Student: A tryptophan sits on a strand of our target, a DUF4625 domain-containing protein from Bacteroidales, where a 66-residue helical minibinder is modelled to dock.

The target sequence is: MKRNTIYSIMLLCALSACSGSDDEEQKDMQQPVISEQGITANPIDCQQYHRGDVIPFHYVMTDDQELGAYNIEIHNNFDHHTHSTTATECPMDAQKDPKNPWVYNRDFSIPSGQRTYDARHDIQIPTDIDPGDYHFMIRLTDRAGWQQLHAVAIKIVE

The starting binder is: MTKEELVELYKENPREFFEYVDEIGIAEVLFYLDEDEWELIQYFAREYGLQPREALEAMIEFLESQ

Predicted complex (target, then binder):
Amino acid sequence: MKRNTIYSIMLLCALSACSGSDDEEQKDMQQPVISEQGITANPIDCQQYHRGDVIPFHYVMTDDQELGAYNIEIHNNFDHHTHSTTATECPMDAQKDPKNPWVYNRDFSIPSGQRTYDARHDIQIPTDIDPGDYHFMIRLTDRAGWQQLHAVAIKIVE
Amino acid sequence: MTKEELVELYKENPREFFEYVDEIGIAEVLFYLDEDEWELIQYFAREYGLQPREALEAMIEFLESQ
């Protein structure tokens, strides 16, 4: 429903002369970067944790102009779904129905005027959630509204 | 504010909605959108040489004309 409505809007906008320029204005169209530069990033693809562990989240956020905010969202992948930037080739457990899956979703503001931000968080994994395969989703938005998504496949065991 | 309240603000008063967007910043507003929605806005913005704020405004103004 929502996807079809949005596609219809895009088509009609294109017909109604939302014609853009492909000149120097595109300099402001660079998305921010979720970077591992100069650090040992965490989580990385196929990272394994135990229930009750602390995830020592660490990434460096950069933008060519000004950073805005980021979001960390964690959800189960017991059904083996994919995202547009999902990591590949991690071994996964057999599919299962969730009973008490971990759900985590937090927004973080970046102080104004920054082009580089060292993002660190200690994220407590609860002791009583379903073990299994999870997606760790990082969304980084600059001040102009350009976003990068970095999807990390992780596994939480006993 | 919830996503539903934000949508209702747009429906009832699009001008006030964009004043709110300008006040809190587009970065914060875009986290209300799910993955498909913000990917679509960025795709549209790149296709037409717009900033994300301009793309959102254009899509909203089109909806108002319906």

How do they meet?

Tutor: Every structure and effect on binding here comes from computational prediction, not measurement. That tryptophan, target W146, lies against binder Q42, A45, R46 and P52. Binder F31 rests on a strand surface formed by target A69, Y70, N71, D107, R139 and T141, while binder E35 hydrogen bonds to target loop residues H83 and S84.

Student: What does F31Y/R46A do to the binder?

Tutor: It is predicted to impair binding greatly. The edits add a hydroxyl to the ring in helix 3 and remove the helix 4 arginine that bonds to target M29's backbone. No reliable pose emerges, and either edit could be responsible.

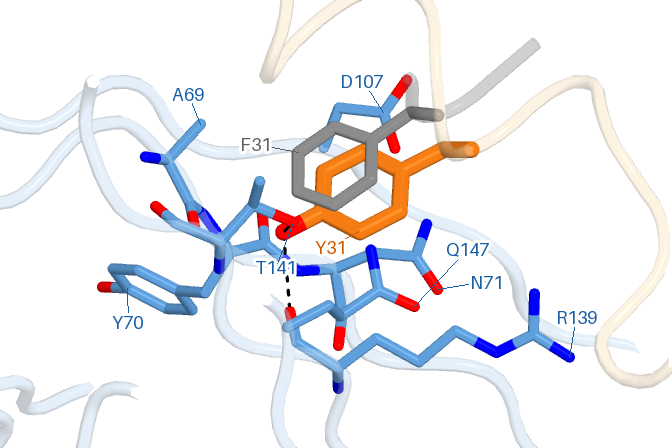
F31Y is shown near target Y70, D107 and R139, with the old side chain gray, the new one orange and target residues blue. Here and below, any dashes link polar atoms that lie close in one sampled model; the discussion ignores those that don't recur across predictions.

Student: And E35T/Q42N, in helix 4?

Tutor: Predicted binding is weaker. Binder E35 originally bonds to the target loop, and Q42 to target Q147's backbone. Shorter side chains may not reach these partners, though the new placement is uncertain.

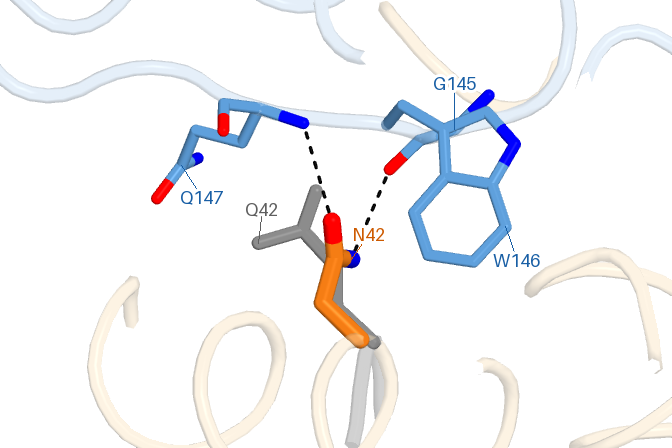
Q42N is shown with target G145, W146 and Q147.

Student: How about E35A/W38F?

Tutor: The predicted effect is negative. Alanine cannot make E35's side-chain hydrogen bonds, and phenylalanine shrinks the ring lying against target R139, Q147 and L149. Without a dependable pose, the new contacts are unknown.

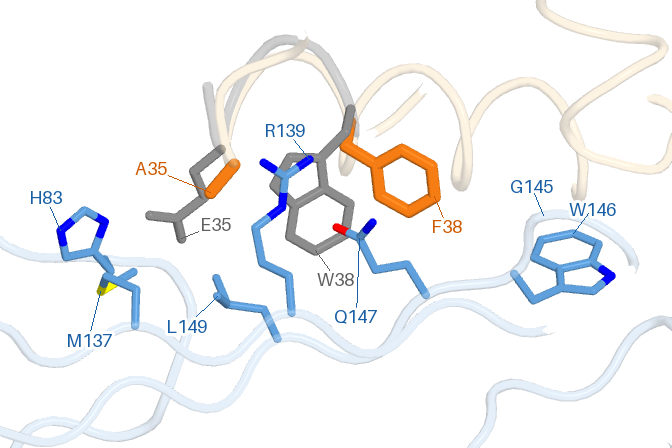
E35A/W38F appears beside target H83, R139, Q147 and L149.

Student: What comes of F31T/L50Y?

Tutor: It is inferior to the start by the score. Threonine probably covers less of the target strands than F31, while loop residue L50 only grazes target M29 and W146 to begin with. The docking is too uncertain to confirm a cause.

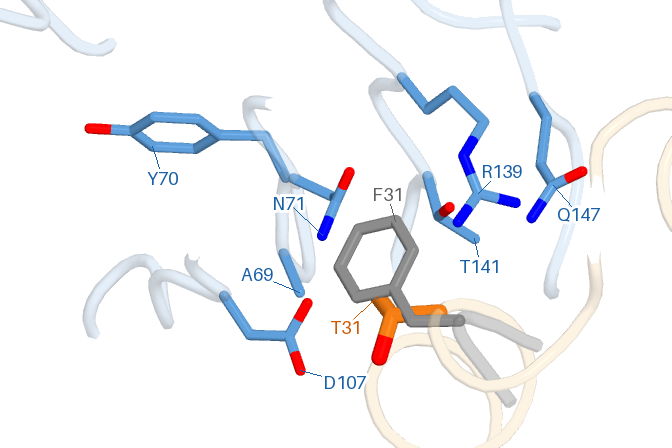
F31T is drawn with target A69, Y70, N71 and R139.

Student: And Q51F/P52L, where a loop enters helix 5?

Tutor: Predicted binding is much weaker. Binder Q51 only brushes the target, but P52 nestles against target A144, G145 and W146. Losing proline's compact, rigid ring might disturb that fit, although no trustworthy pose shows it.

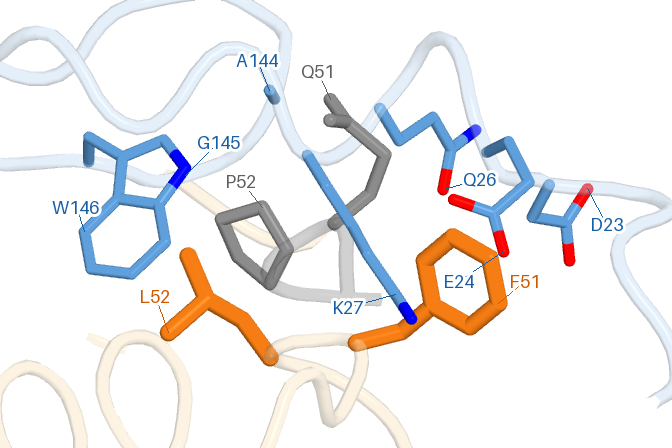
Q51F/P52L is shown near target K27, A144, G145 and W146.

Student: What about A27T/F31L, in helix 3?

Tutor: This design is predicted to impair binding. Binder A27 sits against target G68 and T141, where threonine may crowd, and leucine lacks F31's flat face. The new arrangement is unresolved, and the start remains the current lead.

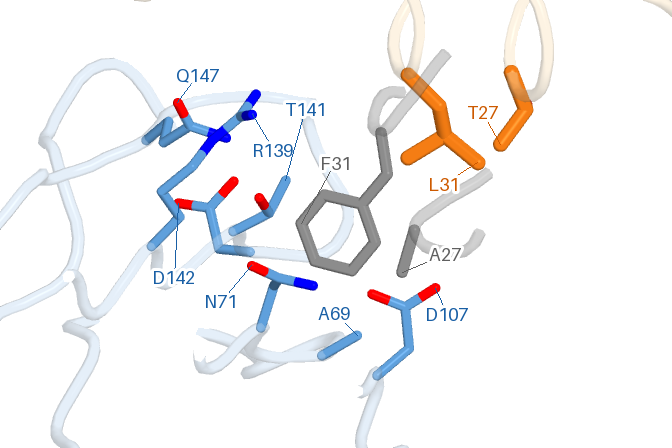
A27T/F31L appears with target A69, N71, R139 and T141.

Student: How does W38F/I41V fare?

Tutor: It is predicted to improve binding and becomes the current lead. In helix 4, F38 keeps target R139 and Q147 but leaves L149, and V41 grazes target Q147 where I41 has no stable contact. The binder shifts, bringing its A27 and E28 onto target A69 and easing E28 away from the like charge of target D107, though E35 loses its bond to target S84. Smaller side chains may allow better seating, but neither edit is isolated.

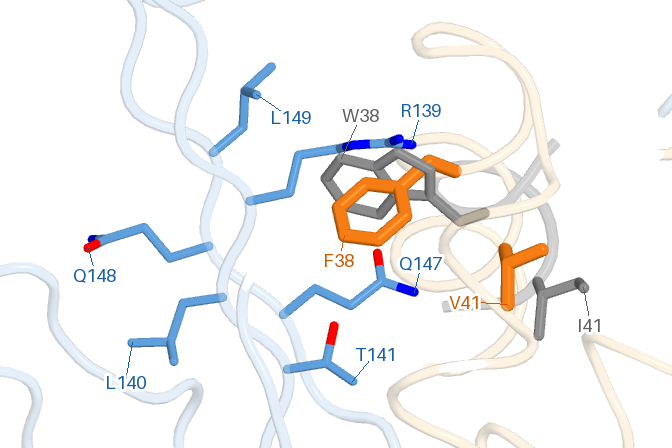
W38F/I41V is drawn beside target R139, Q147 and L149.

Student: Building on that, what does Q42K/E64L give?

Tutor: The predicted effect is strongly negative. In the current lead, Q42 lies on target W146 and bonds to target Q31 and the Q147 backbone. Lysine cannot both donate and accept hydrogen bonds as an amide does, which may matter. Binder E64, in helix 5, has no lasting target contact, and the new design has no reliable pose.

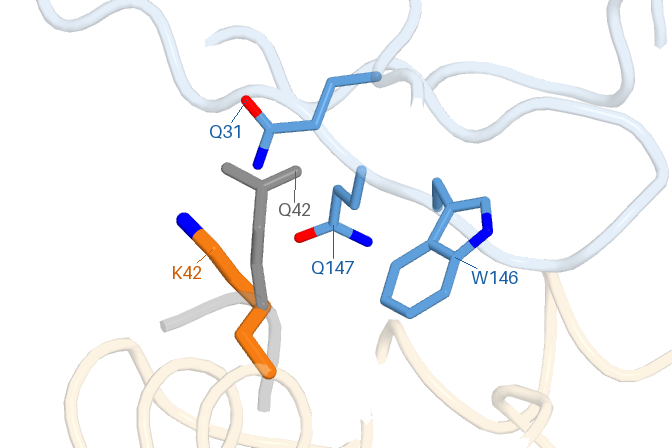
Q42K is shown with target Q31, W146 and Q147.

Student: And F31I/Q42M?

Tutor: By the score it is far inferior. It gives up both the ring on the target strands and the amide that bonds to target Q31 and Q147. Hydrophobic bulk alone seems insufficient, though where the replacements settle is unclear.

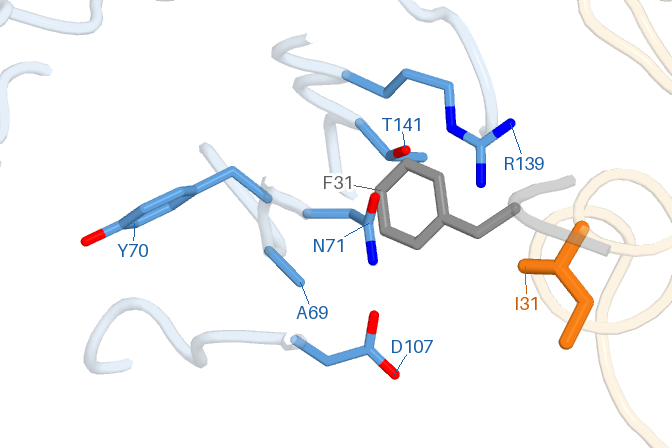
F31I appears among target A69, Y70, N71 and R139.

Student: What happens with Q42K/A45T?

Tutor: Predicted binding is much weaker. Binder K42 bonds to target Q147 and Q148, but loses glutamine's contacts with target Q31 and W146. T45, a helical turn along, still touches target W146 as the binder shifts. The new bonds apparently do not make up for the old fit, or threonine's bulk interferes.

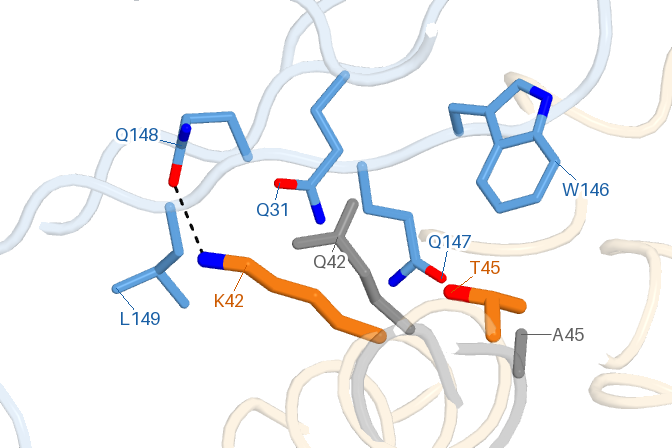
Q42K/A45T is shown near target Q31, W146, Q147 and Q148, with the old binder laid onto the new pose.

Student: And E35A/Q42R?

Tutor: It is predicted to impair binding severely. A35 loses the hydrogen bond to target H83. In a shifted pose, R42 bonds to target Q148, abandoning target Q31, W146 and the Q147 backbone. As with lysine, a long cation seems a poor substitute for glutamine, but E35A may share the blame.

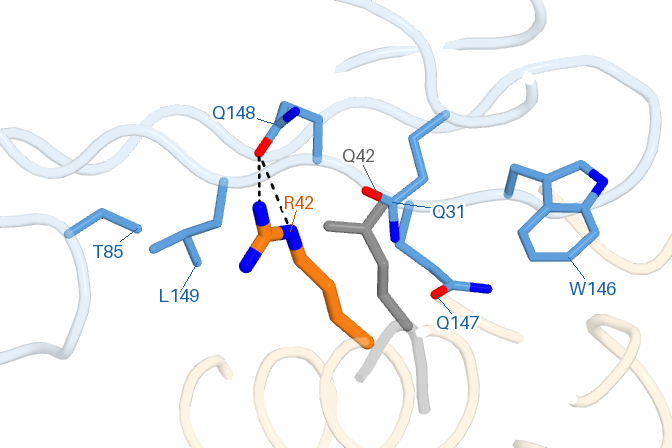
Q42R is drawn with target Q31, W146, Q147 and Q148.

Student: What about F38I/I60F?

Tutor: Predicted binding is stronger, so this becomes the current lead, with V41 carried along. I38 touches target Q147 but no longer R139, and position 60, in helix 5, has no stable target contact before or after. Binder E35 gains bonds to target S84's side chain and backbone, although E28 again approaches target D107. Those bonds may explain the gain, but neither edit can be credited alone.

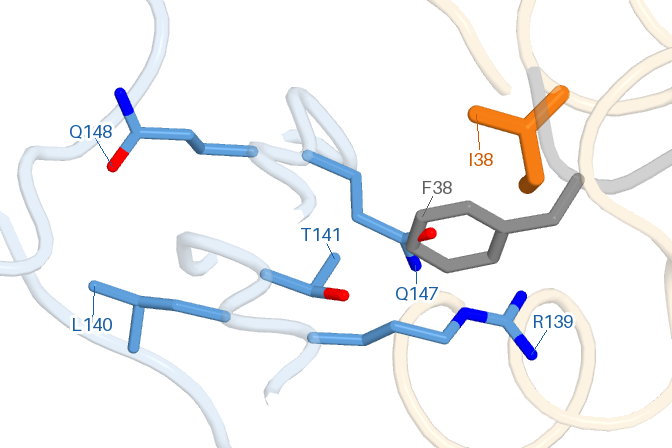
F38I appears beside target R139, T141 and Q147.

Student: From there, how does F31L/I38F do?

Tutor: The predicted effect is strongly negative. L31 keeps target A69, Y70 and D107 but loses N71, R139 and T141. F38 regains target R139, while binder E35 loses its bonds to target S84. Both thinner strand coverage and a looser hold on the loop could contribute.

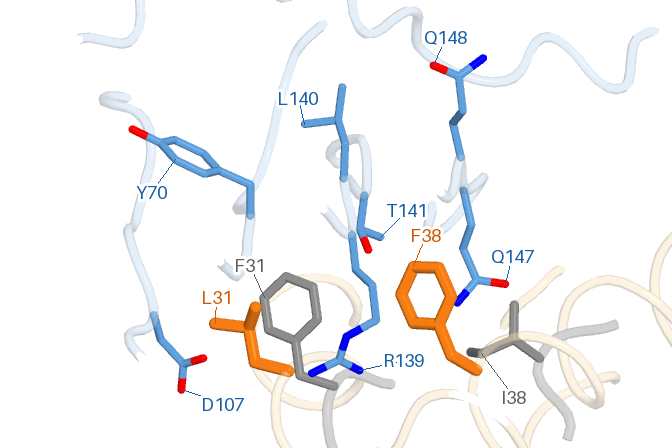
F31L/I38F is shown with target Y70, D107, R139 and Q147.

Student: And E35L/P52M?

Tutor: It is inferior by the score. L35 lies against target R139 and L149 but cannot replace glutamate's bonds to target H83 and S84. M52 keeps proline's partners, though the binder moves and its I26 leaves target G145. The lost polar bonds are a plausible cause.

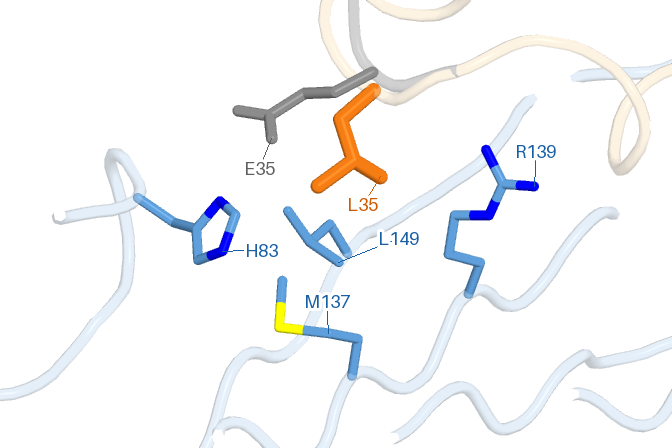
E35L is shown near target H83, R139 and L149, with the old binder laid onto the new pose.

Student: What does F31L/Q42K do?

Tutor: Predicted binding is far weaker. L31 retains the backbone bond to target R139 but stops packing against R139 and T141. K42 still bonds to target Q147's backbone, yet both it and binder R46 lose target W146. This suggests that those hydrogen bonds need the surrounding packing.

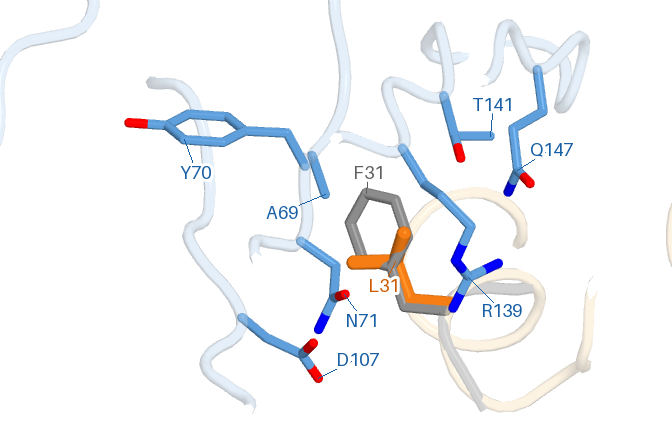
F31L appears with target Y70, R139 and T141, with the old binder superimposed on the new pose.

Student: How about I38F/A45T?

Tutor: This design is predicted to impair binding greatly. F38 adds contact with target R139 and a backbone bond to target Q147, while T45 stays on target W146. However, the binder shifts, and its E35 loses target S84 and L149. Local gains may come at the expense of the overall fit.

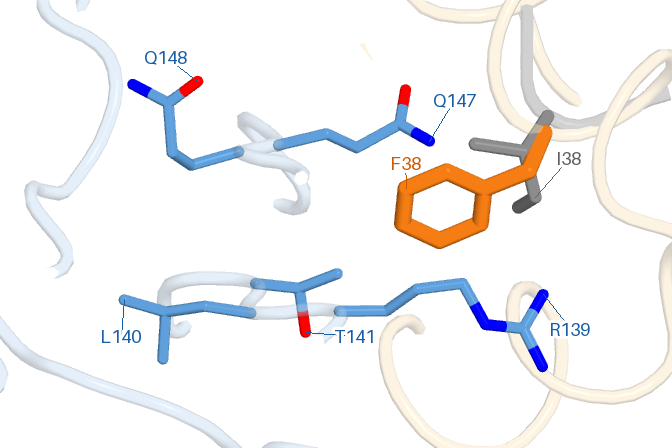
I38F is drawn beside target R139 and Q147, with the old binder laid onto the new pose.

Student: And F31D/Q42T?

Tutor: It is far inferior by the score. Aspartate puts a negative charge where the ring meets target D107, and threonine may be too short to reach target Q147's backbone. Both explanations are inferences, since no dependable pose emerges.

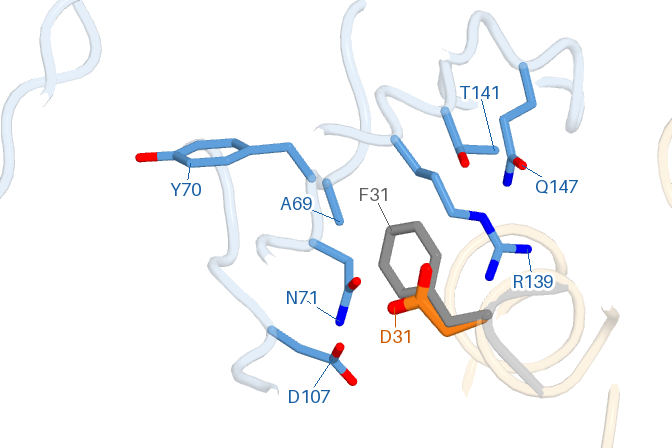
F31D is shown near target N71, D107 and R139, with the variant laid onto the earlier design's pose.

Student: What about the loop edits L33Y/Q51R?

Tutor: The predicted effect is negative. Y33 keeps leucine's backbone bond to target R139, and R51 settles on target A144, which glutamine only brushes. The pose shifts and binder E28 moves away from target D107. These contacts do not explain the decline.

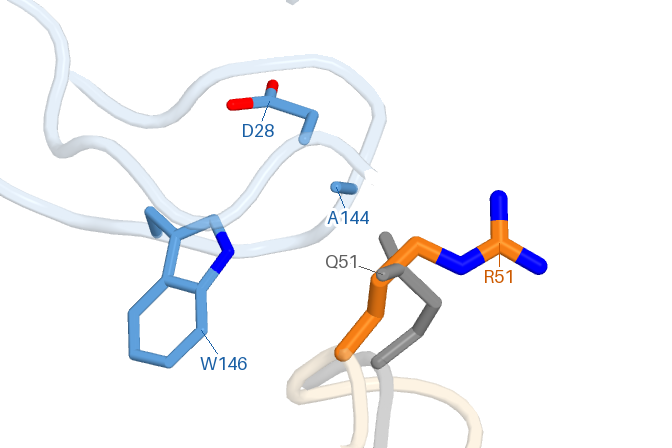
Q51R appears with target D28, A144 and W146, with the old binder superimposed on the new pose.

Student: Which design is best overall?

Tutor: The one carrying W38I/I41V/I60F relative to the start. Its predicted binding is much stronger than the starting binder's, and its interface is modelled with confidence.

Its sequence is: MTKEELVELYKENPREFFEYVDEIGIAEVLFYLDEDEIELVQYFAREYGLQPREALEAMFEFLESQ

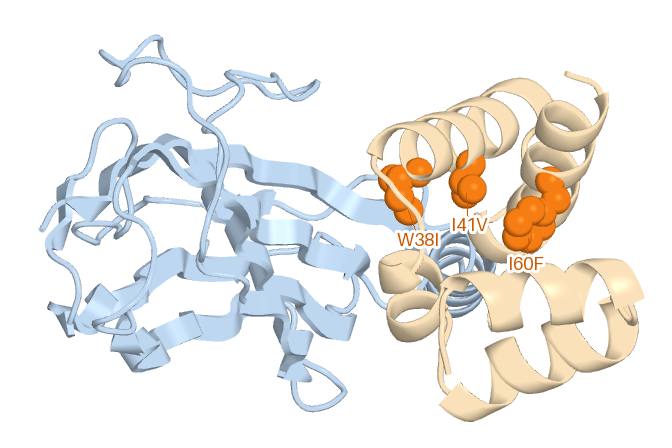
The whole final complex shows the target in pale blue and the binder in pale orange, with side chains that differ from the start as orange spheres.

Student: So what does this target want from a binder?

Tutor: The predictions favor phenylalanine at binder position 31, spread across the target strands, with the backbone of binder residues 30, 31 and 33 bonding to target R139. They favor glutamate at 35 to reach target H83 and S84, and glutamine at 42 to lie on target W146 while bonding to the Q147 backbone. The binder's small A45, long R46 and rigid P52 complete the fit around that tryptophan. At 38 they favor isoleucine, a modest hydrophobic side chain, in the company of V41 and F60.

They disfavor designs that shrink, charge or hydroxylate F31, replace Q42 with a cationic, shorter or nonpolar side chain, remove E35's carboxylate, enlarge A45 or replace P52. Because the edits all come in pairs, these preferences are patterns across designs, and each residue's own share remains an inference.